# How a Nanobody Reads a Helix, a Lysine-Rich Loop and a Neighbouring Strand

## The surface being covered

The binder covers a compact patch on the target, an N-terminal domain-containing protein from Gammaproteobacteria. One side of the patch is a helix that presents an aromatic ring and a positive charge. Beside it, a strand runs into a loop rich in lysine and glycine, and a second strand adds another aromatic residue. The patch is therefore greasy in the middle and positively charged around it, with exposed backbone along the loop.

Target: MCNINAVTQSVYSAKNQELLDEHKQKFALSSEQWAGFRQWVEAGRKVKKGAKGCEIFMVCEKKVENEGKQEGDEDKKRQVVKSVYVFNKDHTEALEQSSQAH

Starting nanobody: EVKLVESGGGLVQPGGSLRLSCAASGSIFSKMQIGWYRQTPGKQRDLVADIDSDGDTFYGDSVKGRFTISRDNTKNTVYLQMNSLKPEDTAVYYCYGYDEYGIFYWGQGTQVTVSS

Computed backbone of the complex, before any changes:
Amino acid sequence: MCNINAVTQSVYSAKNQELLDEHKQKFALSSEQWAGFRQWVEAGRKVKKGAKGCEIFMVCEKKVENEGKQEGDEDKKRQVVKSVYVFNKDHTEALEQSSQAH
Amino acid sequence: EVKLVESGGGLVQPGGSLRLSCAASGSIFSKMQIGWYRQTPGKQRDLVADIDSDGDTFYGDSVKGRFTISRDNTKNTVYLQMNSLKPEDTAVYYCYGYDEYGIFYWGQGTQVTVSS
């Protein structure tokens, strides 16, 4: 089964699938749904205190900072690899008033 | 082990400013990602801002241009400067964070009230 982002419904890369599967085994988690803290809040859930997130790696586009940039240069974008933590749905709980029992 | 303690909340008039502080107790502050979440009474919950260990920042759409997050690793503290405050900013503001091991932490919350 493939791990997915619970908010975007995107399937994680093969490398990230390995990291997520290893994390699920280590912490005895069963859900295939993951999201960052921000995304879980948008989905009406909060990460439990003390939860262990899984570090995954994302390719992002970022504007080049102006170090060494000459006058008149256009804004440039480059790809950077950035790590982020995602949390399994099993480590979340429904926010109050949403009343979706876990 | 790690504790996050908020301070700086209070009552302020519309258009005013406040600075919130989140002090982390514990030995690994410089490696934490720390931010602010707010719960508005009877309204949706908002991510306000966060800052990672490299100093990269994120801001929620509703606060961009008005709020500034910063960190001072010598004081183990993250600051949220809130300017041009509006009644809609009234909320309990919670500091949150996770460390280099991915362990998630919450603060106790501090009340900010913007009222004429």

Residues are numbered sequentially along each chain, not by an antibody scheme. Every structure and every binding effect described here is computed, and none has been measured.

In the starting model, the target's F37 is the hydrophobic centre. The binder's L47, Y96, F104 and W106 all rest against it, and F104 also reaches the target's V47 and F87. On the same helix, the target's R38 forms a salt bridge with the binder's D50 and lies against F58. Along the loop, the contact is largely backbone to backbone: F104 pairs with the target's G50 and A51, and G102 with its G53. This starting design is the first incumbent, the design each mutant must beat.

## The edge of CDR2 and the tip of CDR3

The first mutant is D52Y + Y101E. In the incumbent, D52 in CDR2 has no steady partner on the target, while Y101 in CDR3 uses its backbone to hydrogen-bond the target's K52. The predicted effect is neutral, and the incumbent stays as it was. Y52 now lies against the target's K82, and E101 keeps the backbone hydrogen bond to K52. That bond does not depend on the side chain, which may be why so different a residue is tolerated at 101.

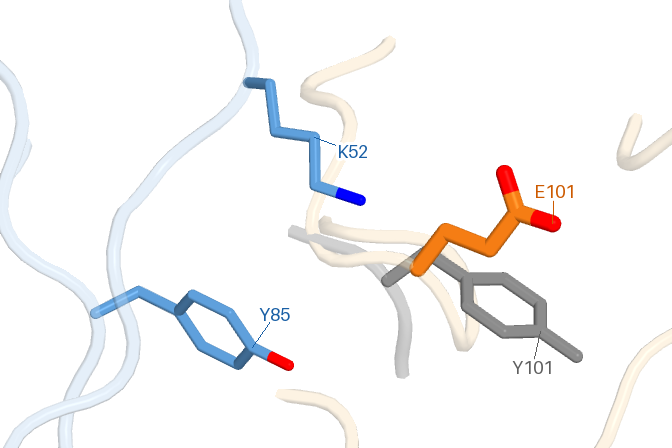
Y101E near the target's K52 and Y85, with the old side chain in gray, the new one in orange and the target's residues in blue. Here and below, any dashes link polar atoms that lie close in one sampled model; the discussion ignores those that don't recur across predictions.

## CDR1 beside the helix

Q33 sits in CDR1 and makes only a glancing contact with the target's R38. The swap is Q33W. Its predicted effect is strongly positive, so W33 is carried forward into a new incumbent. The tryptophan settles against R38. A likely reason is surface area: a broad aromatic ring system can cover the long arginine side chain far better than a small polar amide can.

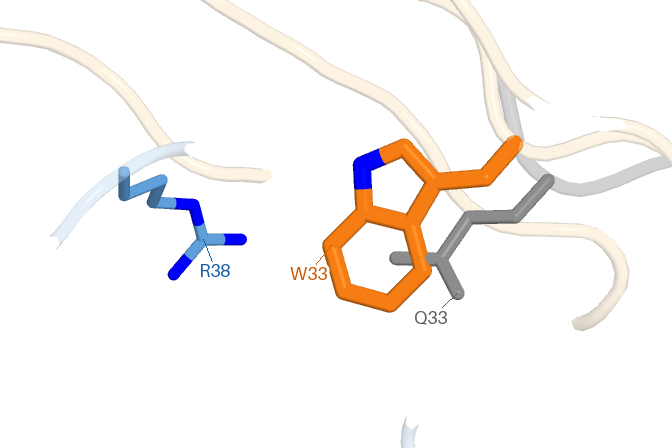
Q33W beside the target's R38.

## Position 58 and its partners in CDR3

F58, near the end of CDR2, rests against the target's R38. The mutant F58E + Y101W replaces it with an acid and also changes Y101, whose backbone bonds to the target's K52. Here the prediction is strongly negative, and the incumbent stands. The model does not place either new residue reliably, so their contacts cannot be read. An acid near an arginine looks attractive on paper, but charge complementarity does not rescue this pair, and the result cannot be divided between the two swaps.

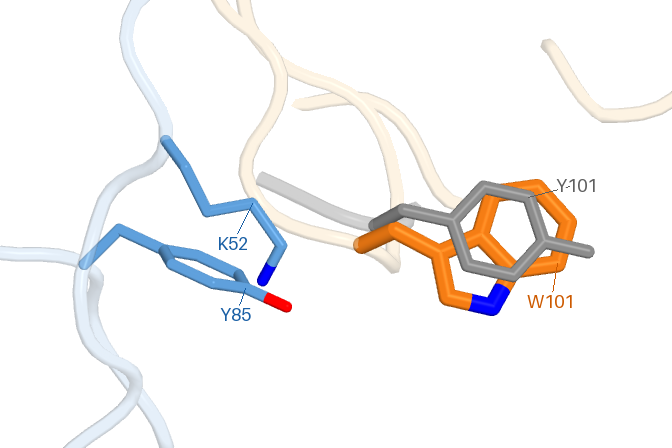
Y101W near the target's K52 and Y85.

The mutant F58Q + Y96L changes the same CDR2 residue together with Y96, the CDR3 tyrosine that lies against the target's F37. Again the predicted effect is strongly negative, and neither swap is kept. The new side chains have no dependable placement. Glutamine puts a polar group where phenylalanine offered a hydrophobic ring, which may be part of the cost, but Y96L could be responsible as well.

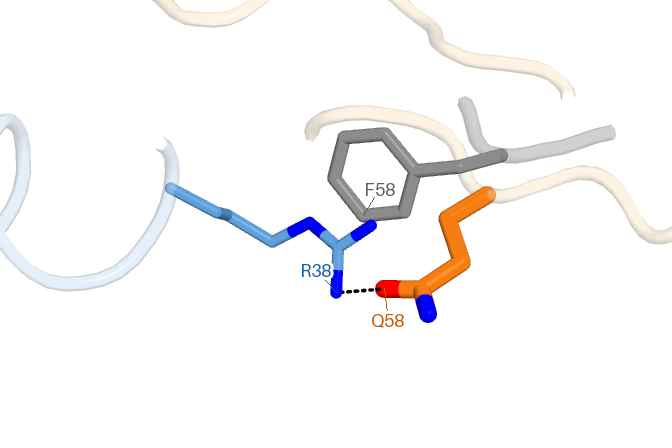
F58Q beside the target's R38.

F58V tests position 58 alone, again removing the ring that lies against R38. The outcome is strongly negative by prediction, and F58 remains. The pose of V58 is too uncertain to show what replaces the old contact. Valine is still hydrophobic but much smaller, so in this setting the likely loss is coverage of the arginine.

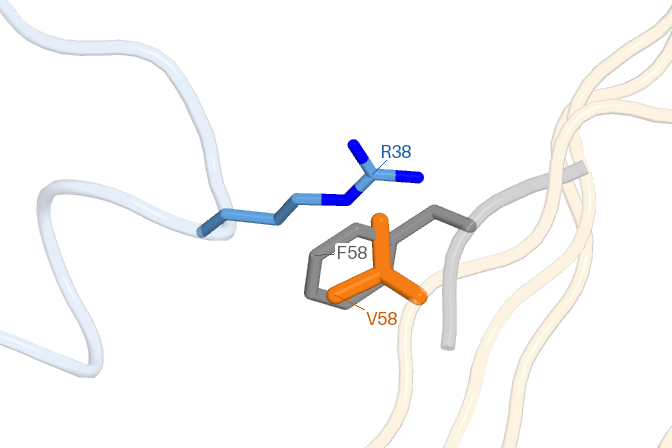
F58V beside the target's R38.

## The CDR3 tip along the loop and second strand

Y98 rests against the target's Y85, and Y101 still holds K52 through its backbone. The mutant Y98H + Y101H turns both tyrosines into histidines. Its predicted effect is positive, and both swaps are carried forward together. H98 keeps its contact with Y85, and H101 keeps the backbone hydrogen bond to K52. Elsewhere, W33 no longer shows its contact with R38. Nothing in these contacts explains the gain, and neither histidine can be credited on its own.

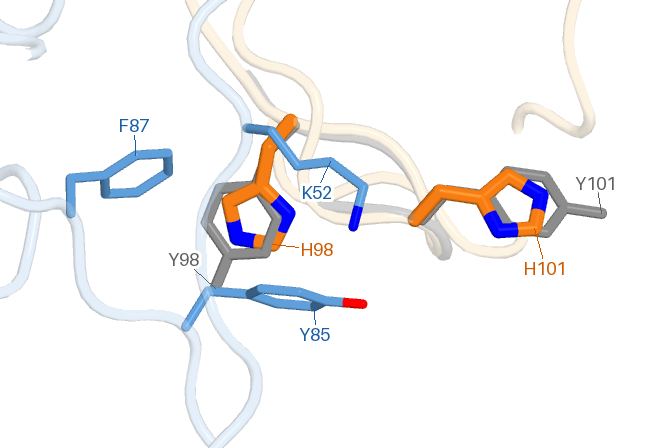
Y98H and Y101H near the target's K52, Y85 and F87.

G102 is the next residue along. It pairs backbone to backbone with the target's G53, and its backbone also hydrogen-bonds Y85. The swap is G102I, and the prediction for it is strongly negative, leaving the incumbent unchanged. The position of I102 is not modelled with confidence. Glycine has no side chain, so the bulk of isoleucine probably crowds a place where two backbones meet closely.

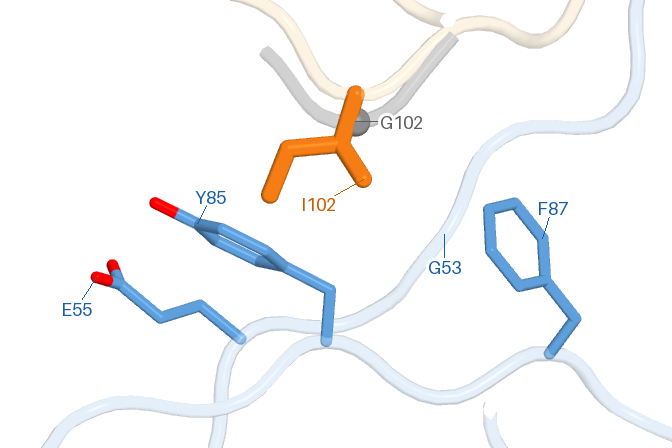
G102I near the target's G53, E55, Y85 and F87.

## The hydrophobic centre around F37

The mutant F58L + Y96M changes two rings at once: F58, against the target's R38, and Y96, against its F37. The predicted effect is strongly negative, and both swaps are dropped. Yet the local contacts survive. L58 still touches R38, and M96 touches F37 and extends to the target's V41. What disappears is the contact between the binder's W106 and F37, and this disturbance of the centre may account for some of the loss.

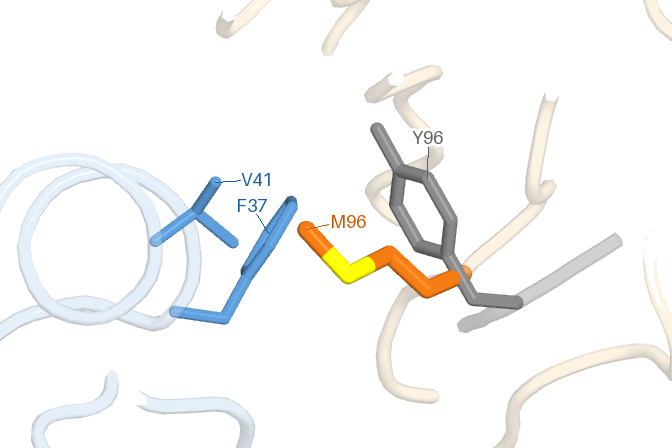
Y96M near the target's F37 and V41.

The triple mutant F58Q + Y96Q + F104L goes further. Besides the contacts of F58 and Y96, it alters F104, which lies against the target's F37, V47 and F87 while its backbone pairs with G50 and A51. A strongly negative effect is predicted, and nothing is carried forward. None of the three new residues is placed reliably. Two polar glutamines probably suit this greasy surroundings poorly, but the damage cannot be shared out among the swaps.

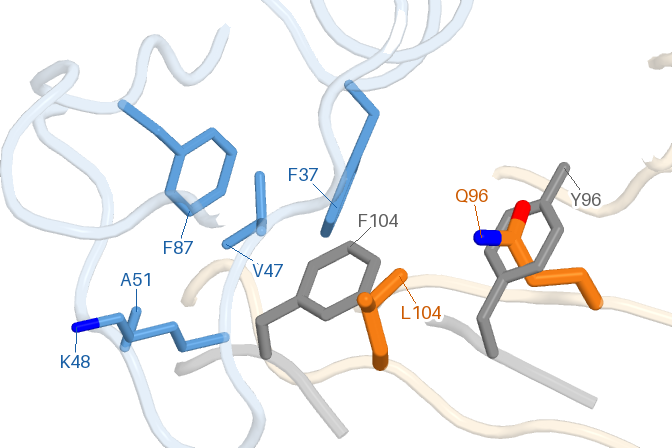
F104L and Y96Q near the target's F37, V47, K48, A51 and F87.

F104R isolates position 104, with the same hydrophobic and backbone contacts at stake. The computed result is strongly negative, so F104 stays. The arginine has no trustworthy pose. The simplest inference is that a positive charge is poorly matched to the space among F37, V47 and F87.

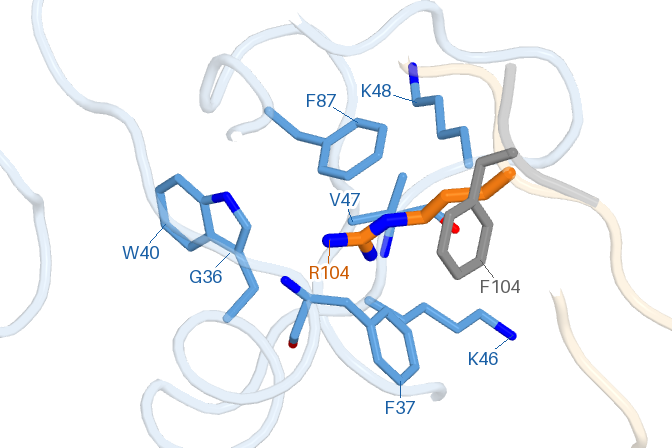
F104R laid onto the earlier design's pose, near the target's F37, V47 and F87, with G36, W40, K46 and K48 also drawn.

## From Y85 back to the helix

E100 contacts the target's Y85 through a backbone hydrogen bond. The swap E100R reverses the charge of its side chain. The predicted effect is neutral, and the incumbent keeps E100. R100 makes the same backbone bond, which suggests that the side chain matters little here.

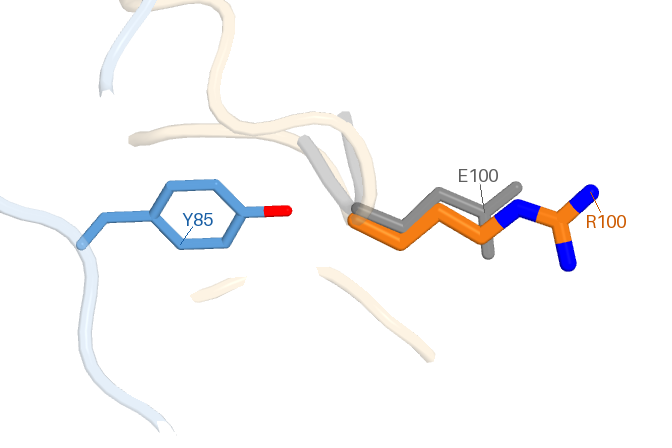
E100R near the target's Y85.

Y96K changes only the tyrosine resting against the target's F37. The predicted effect is strongly negative, and the swap is set aside. K96 cannot be placed with confidence. A flexible, charged chain is probably a poor substitute for a ring against the hydrophobic F37.

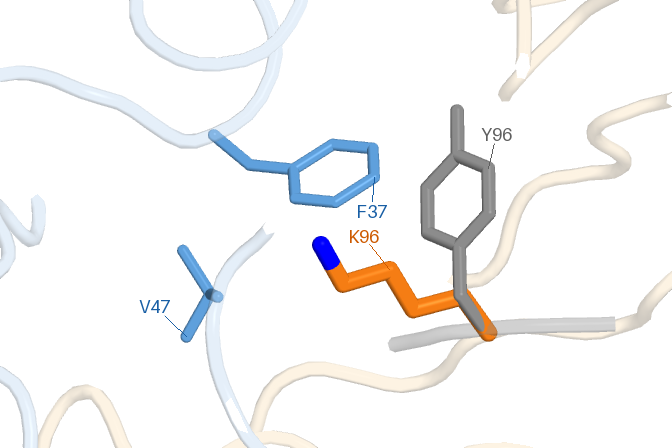
Y96K laid onto the earlier design's pose, near the target's F37 and V47.

The mutant F58V + E100R joins two swaps already seen separately, affecting the contact with R38 and the backbone bond to Y85. By prediction the effect is strongly negative, and neither is adopted. Both contacts persist, now through V58 and R100. Since E100R alone is neutral in this same incumbent, suspicion falls on the smaller V58, although an effect of the combination is not excluded.

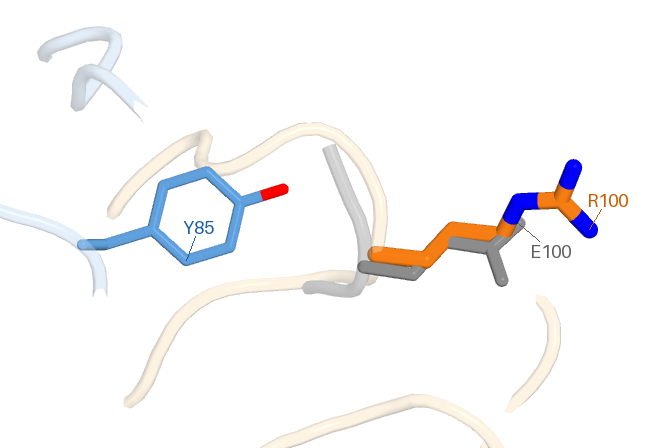
E100R, from the mutant that also carries F58V, near the target's Y85.

Y96F is the gentlest change at position 96, removing only the hydroxyl from the ring against F37. Even so, a strongly negative effect is predicted, and Y96 remains. F96 still lies against F37, and the binder's framework residue Y37 now touches it too. The contacts do not explain the penalty. The hydroxyl is the only group removed, but its role is not visible in them.

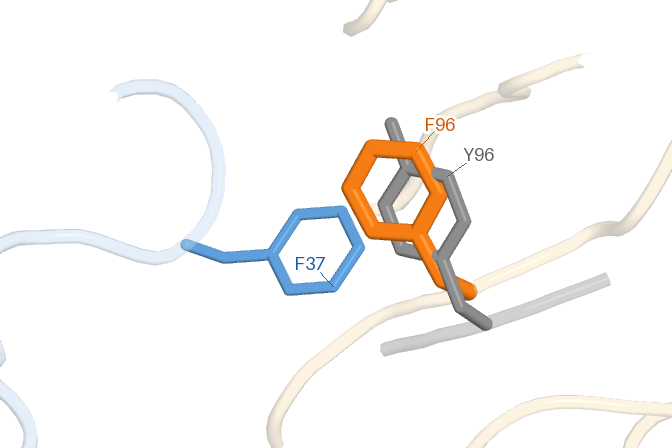
Y96F beside the target's F37.

F58H puts a smaller, more polar ring against the target's R38. The predicted effect is negative, though less severely than for F58V, and F58 is retained. H58 still touches R38. Histidine is less greasy than phenylalanine and can carry a positive charge, neither of which is likely to help beside an arginine.

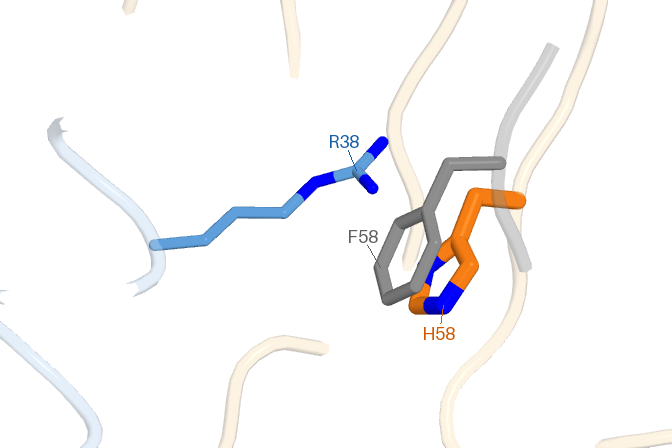
F58H beside the target's R38.

The mutant I28D + F58V + Y96V changes three places. I28 in CDR1 has no steady contact with the target, F58 lies against R38, and Y96 against F37. The predicted effect is positive, and all three swaps are carried forward. D28 still finds no steady partner, while V58 keeps R38 and V96 keeps F37. Around them, the binder's Y37 gains contact with the target's F37 and V41, and L47 gives up V41 but gains a backbone hydrogen bond to R38. Perhaps the two smaller side chains let Y37 approach the helix. F58V was costly in both earlier mutants that kept Y96, so its value seems to depend on its surroundings, but no mutant shows which companion matters.

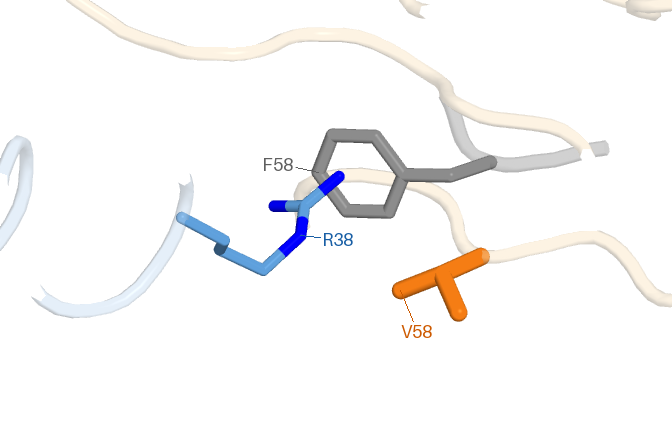
F58V, from the mutant that also carries I28D and Y96V, beside the target's R38.

## The assembled interface

This triple mutant is the best design overall. It combines I28D, Q33W, F58V, Y96V, Y98H and Y101H, and its predicted effect relative to the starting design is strongly positive.

Final nanobody: EVKLVESGGGLVQPGGSLRLSCAASGSDFSKMWIGWYRQTPGKQRDLVADIDSDGDTVYGDSVKGRFTISRDNTKNTVYLQMNSLKPEDTAVYYCVGHDEHGIFYWGQGTQVTVSS

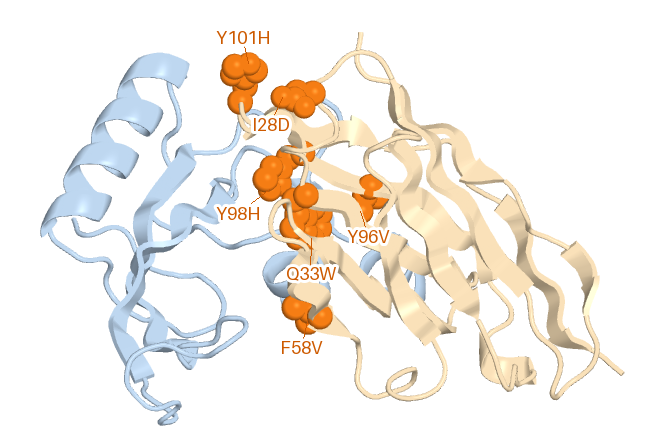
The whole final complex, with the target in pale blue, the binder in pale orange and the side chains that differ from the start as orange spheres.

In the final model, W33 lies against the target's F37 rather than R38, and H98 touches both Y85 and F87. D52 and D56 form salt bridges with the target's K82.

## What this target wants from a binder

The predictions favor a hydrophobic centre built around the target's F37. Position 104 carries much of it and appears to need phenylalanine: arginine alone is strongly unfavorable, and leucine fails in a combination. W106 and L47 support the same centre but were never varied. At position 33, tryptophan is clearly preferred to glutamine.

Positions 58 and 96 are best designed together. With the rest of the incumbent unchanged, F58 outperforms valine and histidine, and Y96 outperforms phenylalanine and lysine. Valine at both positions, accompanied by D28, is nevertheless predicted to be better still. Glutamate or glutamine at 58, and glutamine at 96, appear only in failing combinations, so polar replacements there look risky rather than individually disproved.

Along the loop, backbone contact matters more than side-chain identity. Position 102 should remain glycine, on the evidence of isoleucine. Position 100 accepts glutamate or arginine, because its backbone makes the bond to Y85. The histidines at 98 and 101 are favored as a pair, with no separate credit.

Finally, the target's positive charges invite acids in the right places. D50 pairs with R38 throughout, and D52 and D56 meet K82 in the final model. These remain reasonable features to keep, not proven necessities: D50 and D56 were never varied, and D52Y was neutral alongside Y101E. The main things to avoid are a charge in the greasy centre, bulk at the glycine, and the assumption that a swap which fails alone must fail in every setting.